# A nanobody against the helix and strand of an HMA domain

The surface this nanobody covers is a helix, a short loop and a strand on an HMA domain-containing protein from Mycoplasmatota. The helix presents a leucine among charged side chains, the loop adds a glutamate, and the strand offers backbone groups for hydrogen bonding.

Target sequence: MKIAYIKGICCKGCAKELEGIFNNIYGISNVKVSVDDCAVSYDGYVSKRVILEALEGTKYEIEKIVSK

Starting nanobody: QVQLQESGGGLEQPGGSLRLSCATSGVLDNLLLIGWYRQAPGKQRELVATFDSDGNRRYADFVEGRFTISRDNAKNTVYLQMNGLRPEDTAVYYCHAIVDDPSTGYIDRYWGQGTQVTVSS

Predicted structure:
């Protein structure tokens, strides 16, 4: 399990948008977005570069990714 | 901790050329992405050209083969060669680096101060 801390998550609409973006990344599963924690949790082995590219052009910016 | 300094901007005629330089404050370990973004007045900042961590280059569609990104690792410098300049290329051009810190898990983002490119109509 990985947790991506993401700047720009402000509401449930942001959470749904991020859930959609992460679910479209090949190799990612079990996506859960927390507005209160400003974070997305997920399973899968996907490089940080692939996630950065998926967020290009959006207001969302990864600050930190940790493994649990 | 990383400093980025752009240079090489200026005023040019349509069809002209400029070479932008971005000097970095040393070797950028754990680089995820480095390259160039631009922002014209009243517009959002947009990607122009980048290197990723595997050395692959990415260009925005509007570049249409006119710009070339390159690196000189001995000088810790990234370049943008801009040919076939158009008035719509007028913008502030920013050097941008994204660096991974694997000890903390943080992704650090750095921007230069920008260099103005103006193409007369």
């Amino acid at each position: 399990m990985k947790i991506a801390y993401i700047k720009g998550i402000c509401c449930k609409g942001c959470a749904k948008e991020l859930e959609g973006i992460f679910n479209n990344i090949y190799g990612i599963s079990n996506v859960k977005v927390s507005v209160d924690d400003c974070a997305v949790s997920y399973d899968g082995y996907v490089s940080k570069r692939v996630i950065l590219e998926a967020l290009e052009g959006t207001k969302y910016e990864i600050e930190k990714i940790v493994s649990k | 901790q990383v400093q980025l300094q752009e240079s090489g901007g200026g005023l040019e005629q349509p069809g002209g050329s400029l070479r932008l330089s971005c000097a970095t404050s040393g070797v950028l370990d754990n680089l995820l992405l480095i390259g160039w973004y631009r922002q014209a007045p009243g517009k959002q900042r947009e990607l122009v050209a980048t290197f990723d961590s595997d050395g692959n280059r990415r260009y925005a569609d509007f570049v249409e083969g006119r710009f070339t990104i390159s690196r000189d690792n001995a000088k810790n410098t990234v370049y943008l060669q801009m040919n076939g300049l158009r008035p719509e290329d007028t913008a502030v051009y920013y050097c941008h680096a994204i660096v991974d810190d694997p000890s903390t898990g943080y992704i650090d983002r750095y921007w230069g101060q920008g260099t103005q490119v103006t193409v007369s109509s």

All structures and effects on binding described here are computed predictions, not measurements. Numbering runs sequentially along each chain and follows no antibody scheme.

At the start, all three binding loops take part. L32 in CDR1 lies against target K48 and L52, while D52 and D54 in CDR2 form salt bridges with target R49. CDR3 pairs D100 with target K48 and runs along the strand from target E61 to I65. Framework residues Y37 and L47 meet target E56. Each variant is built on the best design so far, the incumbent, and compared with it. Its changes are kept only if it improves on that design.

## CDR3 along the target strand

What happens with R58K in CDR2 and R109Y in CDR3? Predicted affinity falls. R109 had lain against target E61 and hydrogen-bonded to the backbone of target I62, while R58 only grazed the surface. The variant cannot be placed reliably, so neither change can be singled out.

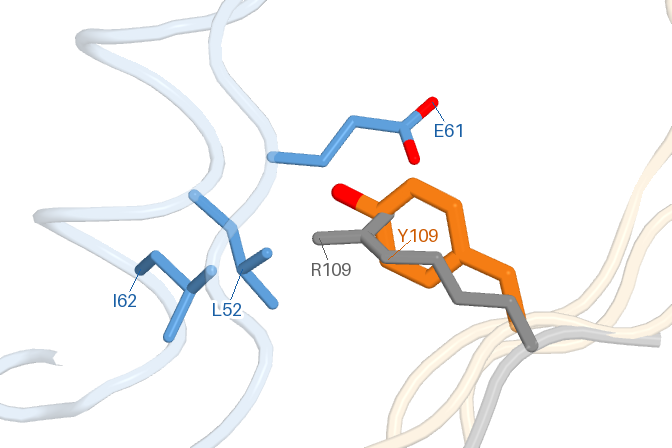
R109Y is laid onto the earlier pose near target L52, E61 and I62, with the old side chain gray, the new one orange and target residues blue. Only one of the repeated predictions is pictured each time, with dashes for its possible hydrogen bonds; the text goes by what most predictions agree on, which may be fewer bonds.

How does G105D, at the tip of CDR3, fare? Predicted affinity stays about level. Glycine made a backbone hydrogen bond with target I65, whereas aspartate rests against target V66. One contact may simply offset the other.

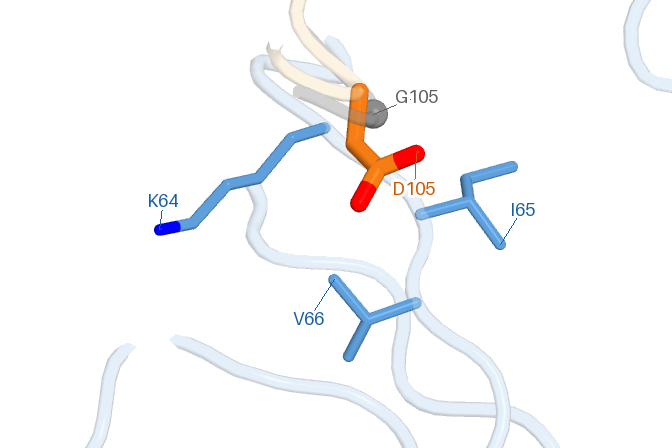
G105D is shown with target K64, I65 and V66.

What about T104H and Y106N, on either side of that glycine? This variant is expected to be a weaker binder. The Y106 ring lay against target K64, which T104 only brushed. Asparagine offers less surface to a lysine's long side chain, a possible cause, though no dependable model of the new complex emerges.

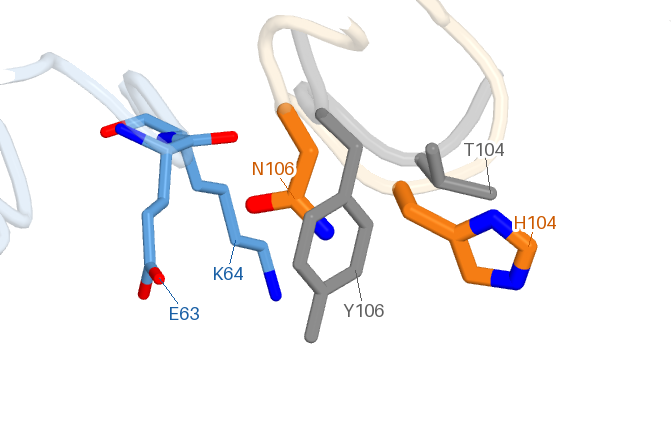
Y106N and T104H are laid onto the earlier pose beside target E63 and K64.

What does R109W do alone? It lowers predicted affinity. A rigid, bulky ring replaces the flexible arginine that reached target E61 and the I62 backbone. The variant's position on the target is uncertain, so contacts cannot explain the loss. The starting design remains the incumbent.

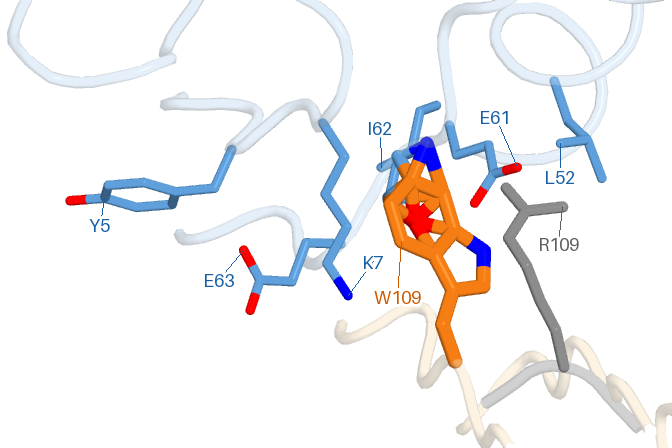
R109W appears among target residues including L52, E61, I62 and E63.

## CDR1 and CDR2 over the helix

What follows from L33I in CDR1 together with D52S in CDR2? Predicted affinity rises, and this variant becomes the incumbent. L33 had no steady contact, but isoleucine, which branches closer to the backbone, settles against target L52 and E53. Binder D52 paired with target R49 at the price of sitting near the like charge of target E53. Neutral serine still touches R49 and hydrogen-bonds to E53. Nearby, binder T50 takes over from Y37 in hydrogen-bonding to target E56. Closer packing and relief of repulsion probably help, but their shares are unknown.

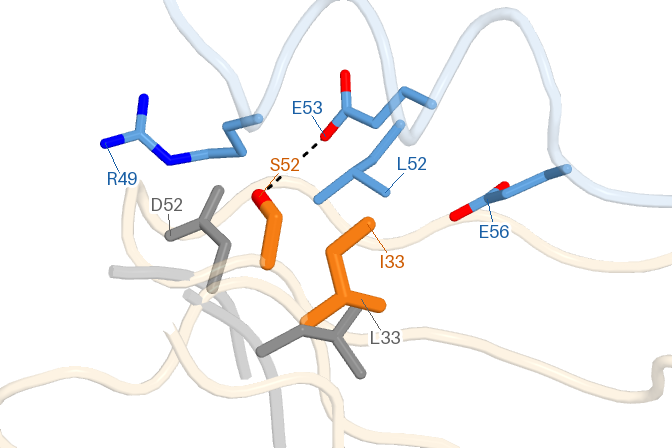
D52S and L33I are shown with target R49, L52, E53 and E56.

How does the design respond to I33A with R58K? Predicted affinity drops sharply. Alanine lacks the reach that let I33 cover target L52 and E53. In this incumbent, R58 also lies against target E53 and forms a salt bridge with target E56, and lysine keeps its charge but not its broad hydrogen-bonding head. Either loss could matter, and no reliable structure separates them.

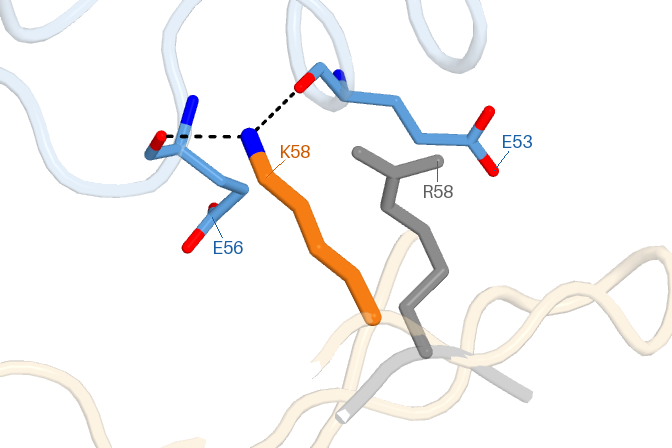
R58K is shown beside target E53 and E56.

## The CDR3 tip and the helix face

What comes of T104S and Y106F in CDR3? Expected binding is essentially unchanged. Phenylalanine lies against target K64 as tyrosine did, and serine only skims that lysine. This suggests that the tyrosine hydroxyl contributes little.

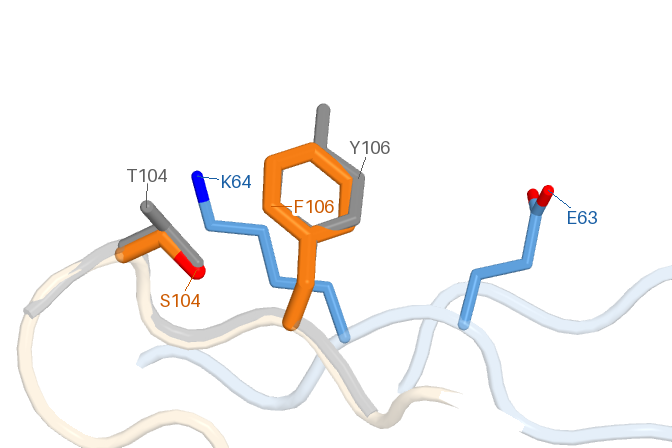
Y106F and T104S appear with target E63 and K64.

What if G105Y puts a ring at the CDR3 tip? Predicted affinity hardly moves. Glycine has only glancing contacts in this incumbent, while tyrosine makes a backbone hydrogen bond with target I65 and leans on target V66. Elsewhere, binder R58 loses its packing against target E53. The tip seems to have room for bulk without profiting from it.

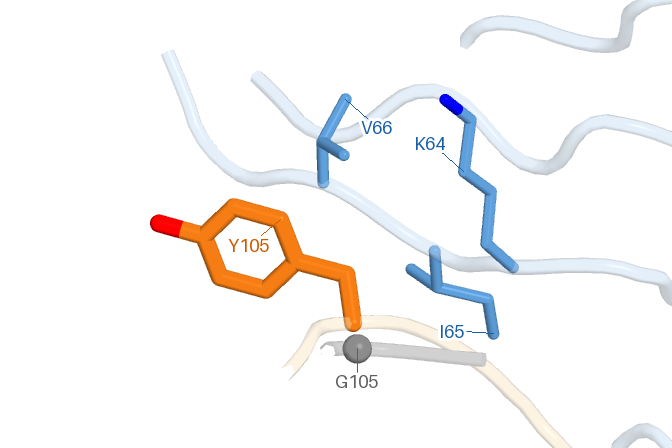
G105Y is shown with target K64, I65 and V66.

How do I33V, S52I and D100L, one in each loop, act together? The result is expected to be a much weaker binder, and its placement is unresolved. Valine shortens the side chain that met target L52 and E53. Isoleucine cannot make serine's hydrogen bond to target E53, nor leucine the aspartate's salt bridge with target K48. Leaving those charges facing hydrocarbon is a plausible cost.

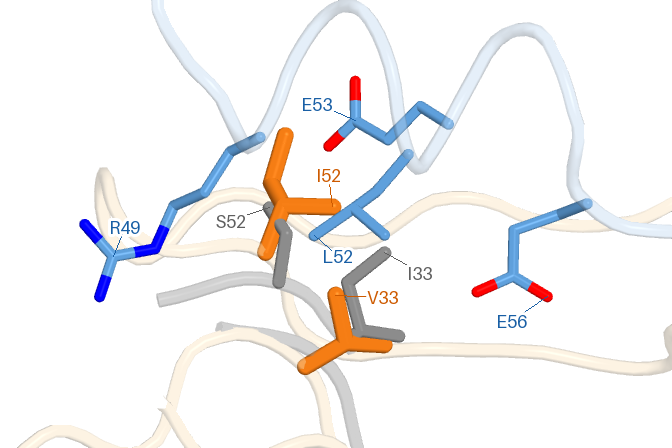
S52I and I33V are drawn with target R49, L52, E53 and E56.

And N56S in CDR2, combined with I98F and D100L in CDR3? Predicted affinity falls steeply, leaving no trustworthy bound structure. Binder N56 was only at the fringe of target E53, but I98 sat against target L52, where phenylalanine may be too large. The salt bridge from D100 to target K48 is again removed, which makes it a suspect without isolating it.

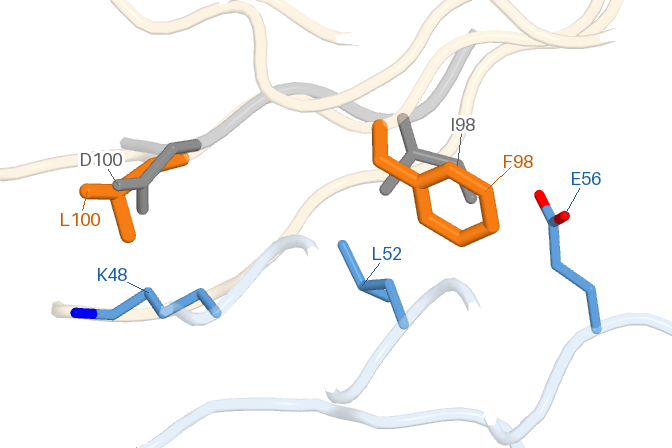
I98F and D100L appear with target K48, L52 and E56.

What is the effect of S52A, I98V and Y106W? The variant is expected to bind more weakly. Alanine still touches target R49 but gives up the hydrogen bond to target E53. Valine keeps contact with target L52 using a smaller side chain, and tryptophan covers target E63 as well as K64. The broader contact at the tip may fail to repay losses on the helix.

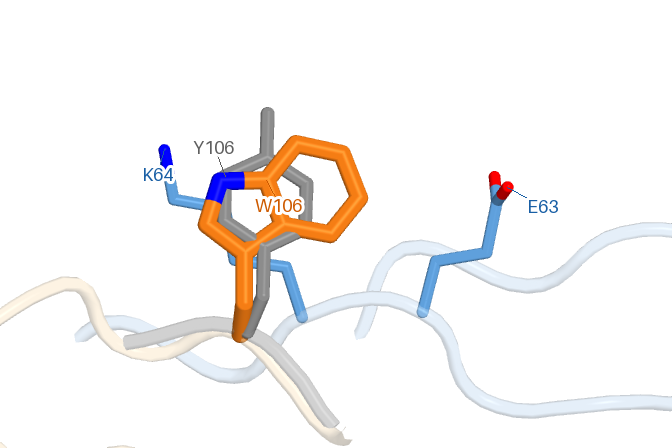
Y106W is shown beside target E63 and K64.

What does Y106R do by itself? Predicted affinity rises, and R106 joins the incumbent. Tyrosine lay against target K64, yet arginine only brushes target E63 and K64, so direct contacts do not explain the gain. A positive charge near the strand's glutamates may help at longer range.

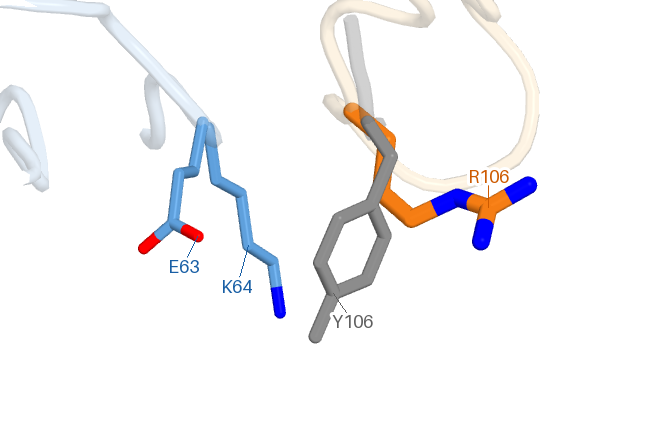
Y106R is drawn with target E63 and K64.

What if the reversal, R106Y, comes with D54G in CDR2? The two designs are about equal in predicted affinity, so the incumbent stays. Tyrosine returns to target K64, while glycine gives up the salt bridge with target R49 and also removes a negative charge near target E53. Since the reversal alone should be a setback, D54G may compensate, and that salt bridge appears dispensable here.

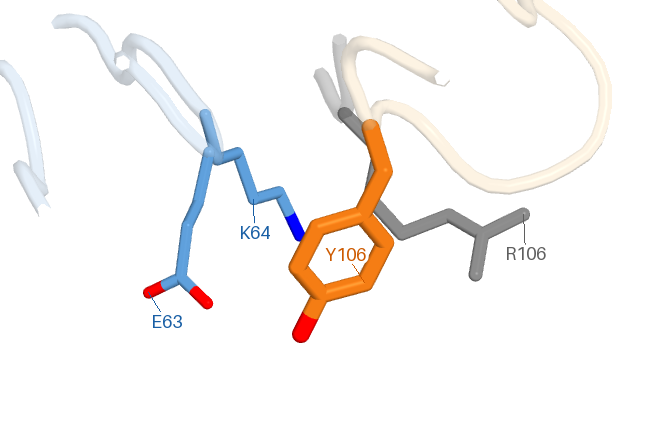
R106Y appears beside target E63 and K64.

## Across the helix, loop and strand

How do T50S and D54W in CDR2 combine with R109W? Predicted affinity holds steady. Serine preserves the hydrogen bond to target E56. W54 trades the salt bridge for contact with target R49 and E53, hydrogen-bonding to the latter. W109 keeps the bond to the target I62 backbone and spreads over target L52, E61 and I62. These gains may be cancelled as binder I33 loses target L52 and binder S52 loses its helix contacts. Unfavorable alone in the starting design, R109W is tolerated in this company.

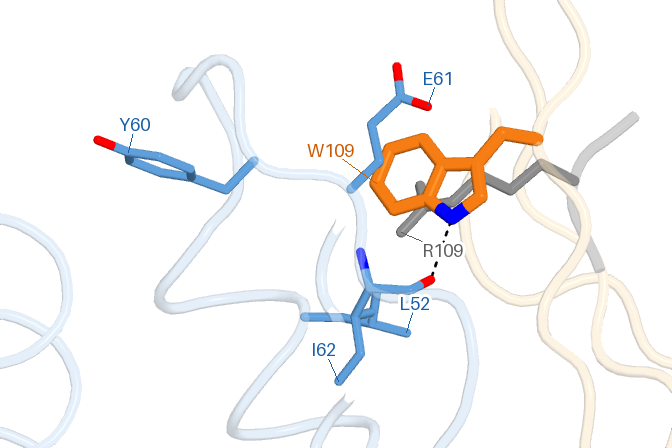
R109W is shown with target L52, Y60, E61 and I62.

Where do I33V, T50L and R109K lead? To a far lower predicted affinity, with no well-defined complex. Leucine cannot supply threonine's hydrogen bond to target E56, valine trims a side chain that met target L52, and lysine may not reach the target I62 backbone as arginine did. Each variant that shrinks I33 has fared badly, though always alongside other changes.

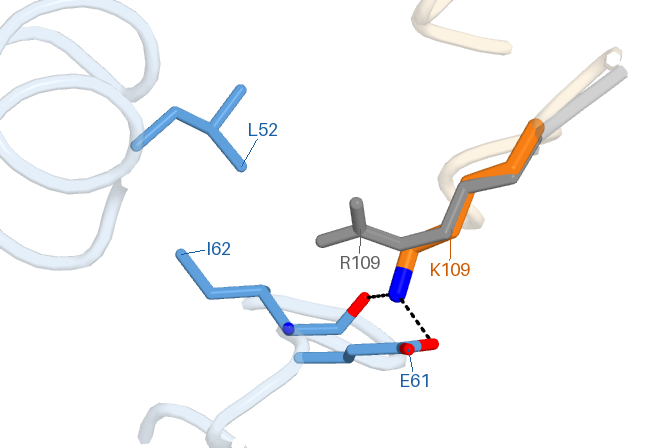
R109K is drawn with target L52, E61 and I62.

What happens when D54W is paired with G105E? A weaker binder is expected. Glutamate keeps the backbone bond to target I65 and adds contact with target K64 and V66. Tryptophan touches target R49 without a salt bridge, and this time makes no hydrogen bond to target E53 to replace the one binder S52 loses. Those missing polar contacts may account for the decline.

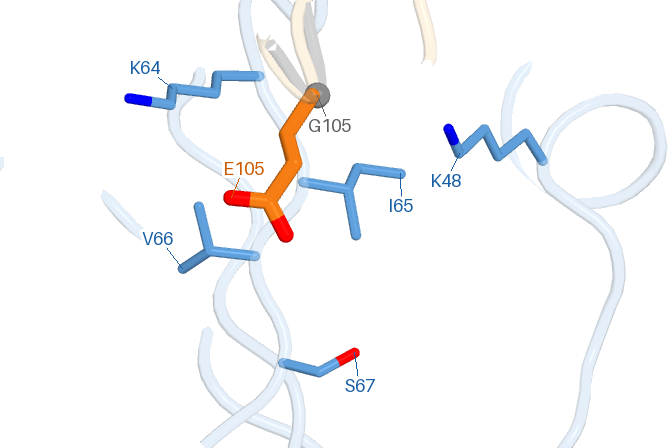
G105E appears with target K48, K64, I65, V66 and S67.

How does the design take D54A, D100S and I107V? Predicted affinity falls a long way. The salt bridges to target R49 and K48 disappear, leaving alanine touching the first and serine hydrogen-bonded to the second. Valine retains isoleucine's contacts with target L52, I62 and the E63 backbone, although binder R109 loses its bond to target I62. Removing both acidic partners of the helix's basic end is a likely contributor.

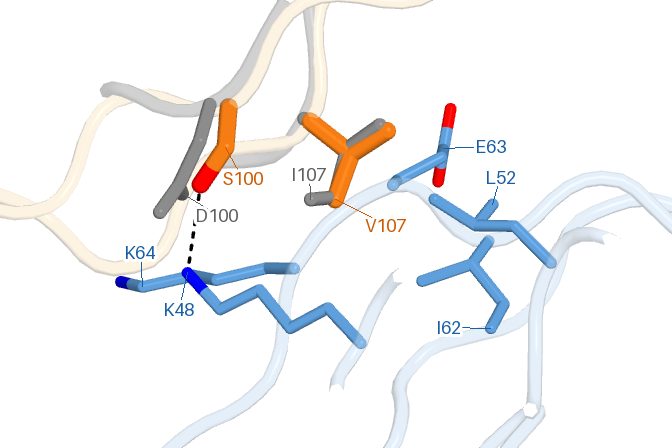
I107V and D100S are shown with target K48, L52, I62, E63 and K64.

What results from S52G, G105D and R109Y? This variant is expected to be a stronger binder, and all three changes carry forward. Tyrosine keeps arginine's contact with target E61 and its bond to the I62 backbone, and adds packing against I62. Glycine gives up serine's hydrogen bond to target E53, and D105 loses the backbone bond to target I65. The ring's fit is an appealing explanation, but R109Y was also part of an unfavorable variant with R58K, so any benefit may depend on its surroundings.

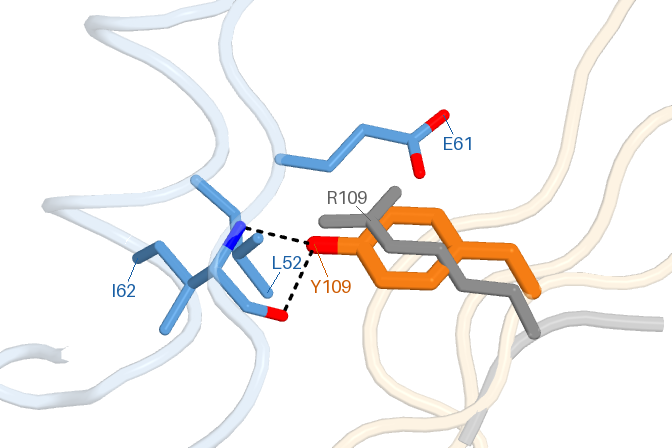
R109Y is drawn with target L52, E61 and I62.

What do L32M in CDR1 and G52N and S53Y in CDR2 bring? Predicted affinity falls heavily. Methionine extends beyond target L52 to K48 and R49. Where contacts had been faint, asparagine hydrogen-bonds to target E53 and tyrosine lies against target R49. However, binder D54 loses its packing and salt bridge with R49, and binder T50 no longer rests against target E56. The larger side chains may displace more useful contacts than they make.

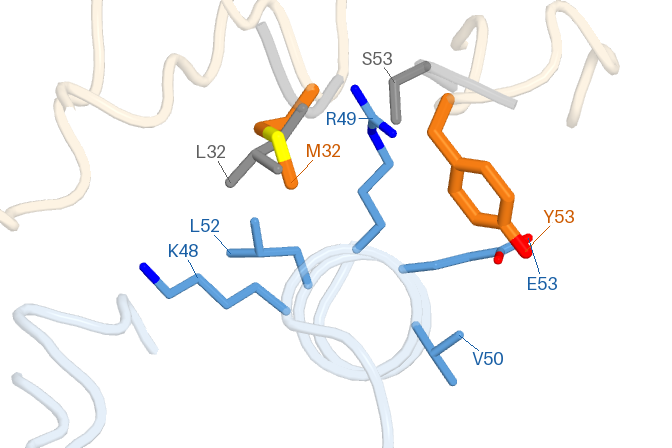
L32M and S53Y appear with target K48, R49, V50, L52 and E53.

## The whole interface

The best design carries L33I, D52G, G105D, Y106R and R109Y. It is expected to be a much stronger binder than the starting nanobody, although its interface is modelled with only moderate confidence.

Final nanobody: QVQLQESGGGLEQPGGSLRLSCATSGVLDNLLIIGWYRQAPGKQRELVATFGSDGNRRYADFVEGRFTISRDNAKNTVYLQMNGLRPEDTAVYYCHAIVDDPSTDRIDYYWGQGTQVTVSS

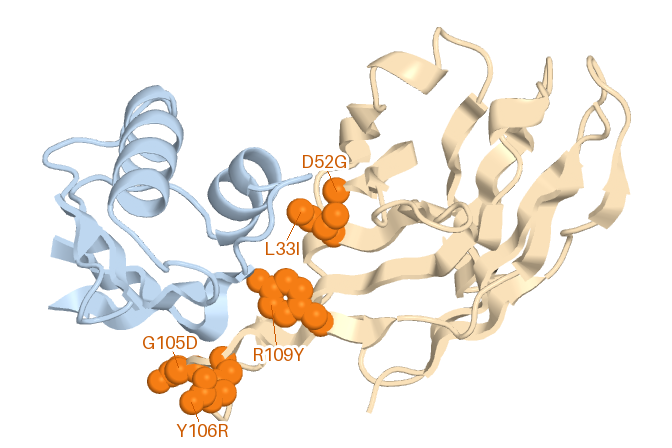
The final complex has the target in pale blue, the binder in pale orange and the side chains that differ from the start as orange spheres.

The predictions favor a hydrophobic center on target L52, formed by binder L32, I33 and I98, with matched polar partners around it. Acidic D100 and D54 meet target K48 and R49, while the hydroxyl of T50 and the charge of R58 meet target E56. Binder position 52 does best small and uncharged, with serine or glycine in the improved designs.

Along the strand, they favor binder I107 against target I62, with its backbone bonded to target E63. Binder position 109 suits a side chain that covers target E61 and donates a hydrogen bond to the I62 backbone, as tyrosine does in the final setting. Arginine is preferred at binder position 106, while position 105 accepts varied side chains.

Mostly on the evidence of combined changes, the predictions argue against shrinking binder I33, removing the charge of D100 or the hydroxyl of T50, and crowding the helix with larger residues at binder positions 52 and 53. They favor added contact only where the packing around target L52 and its main polar pairings survive.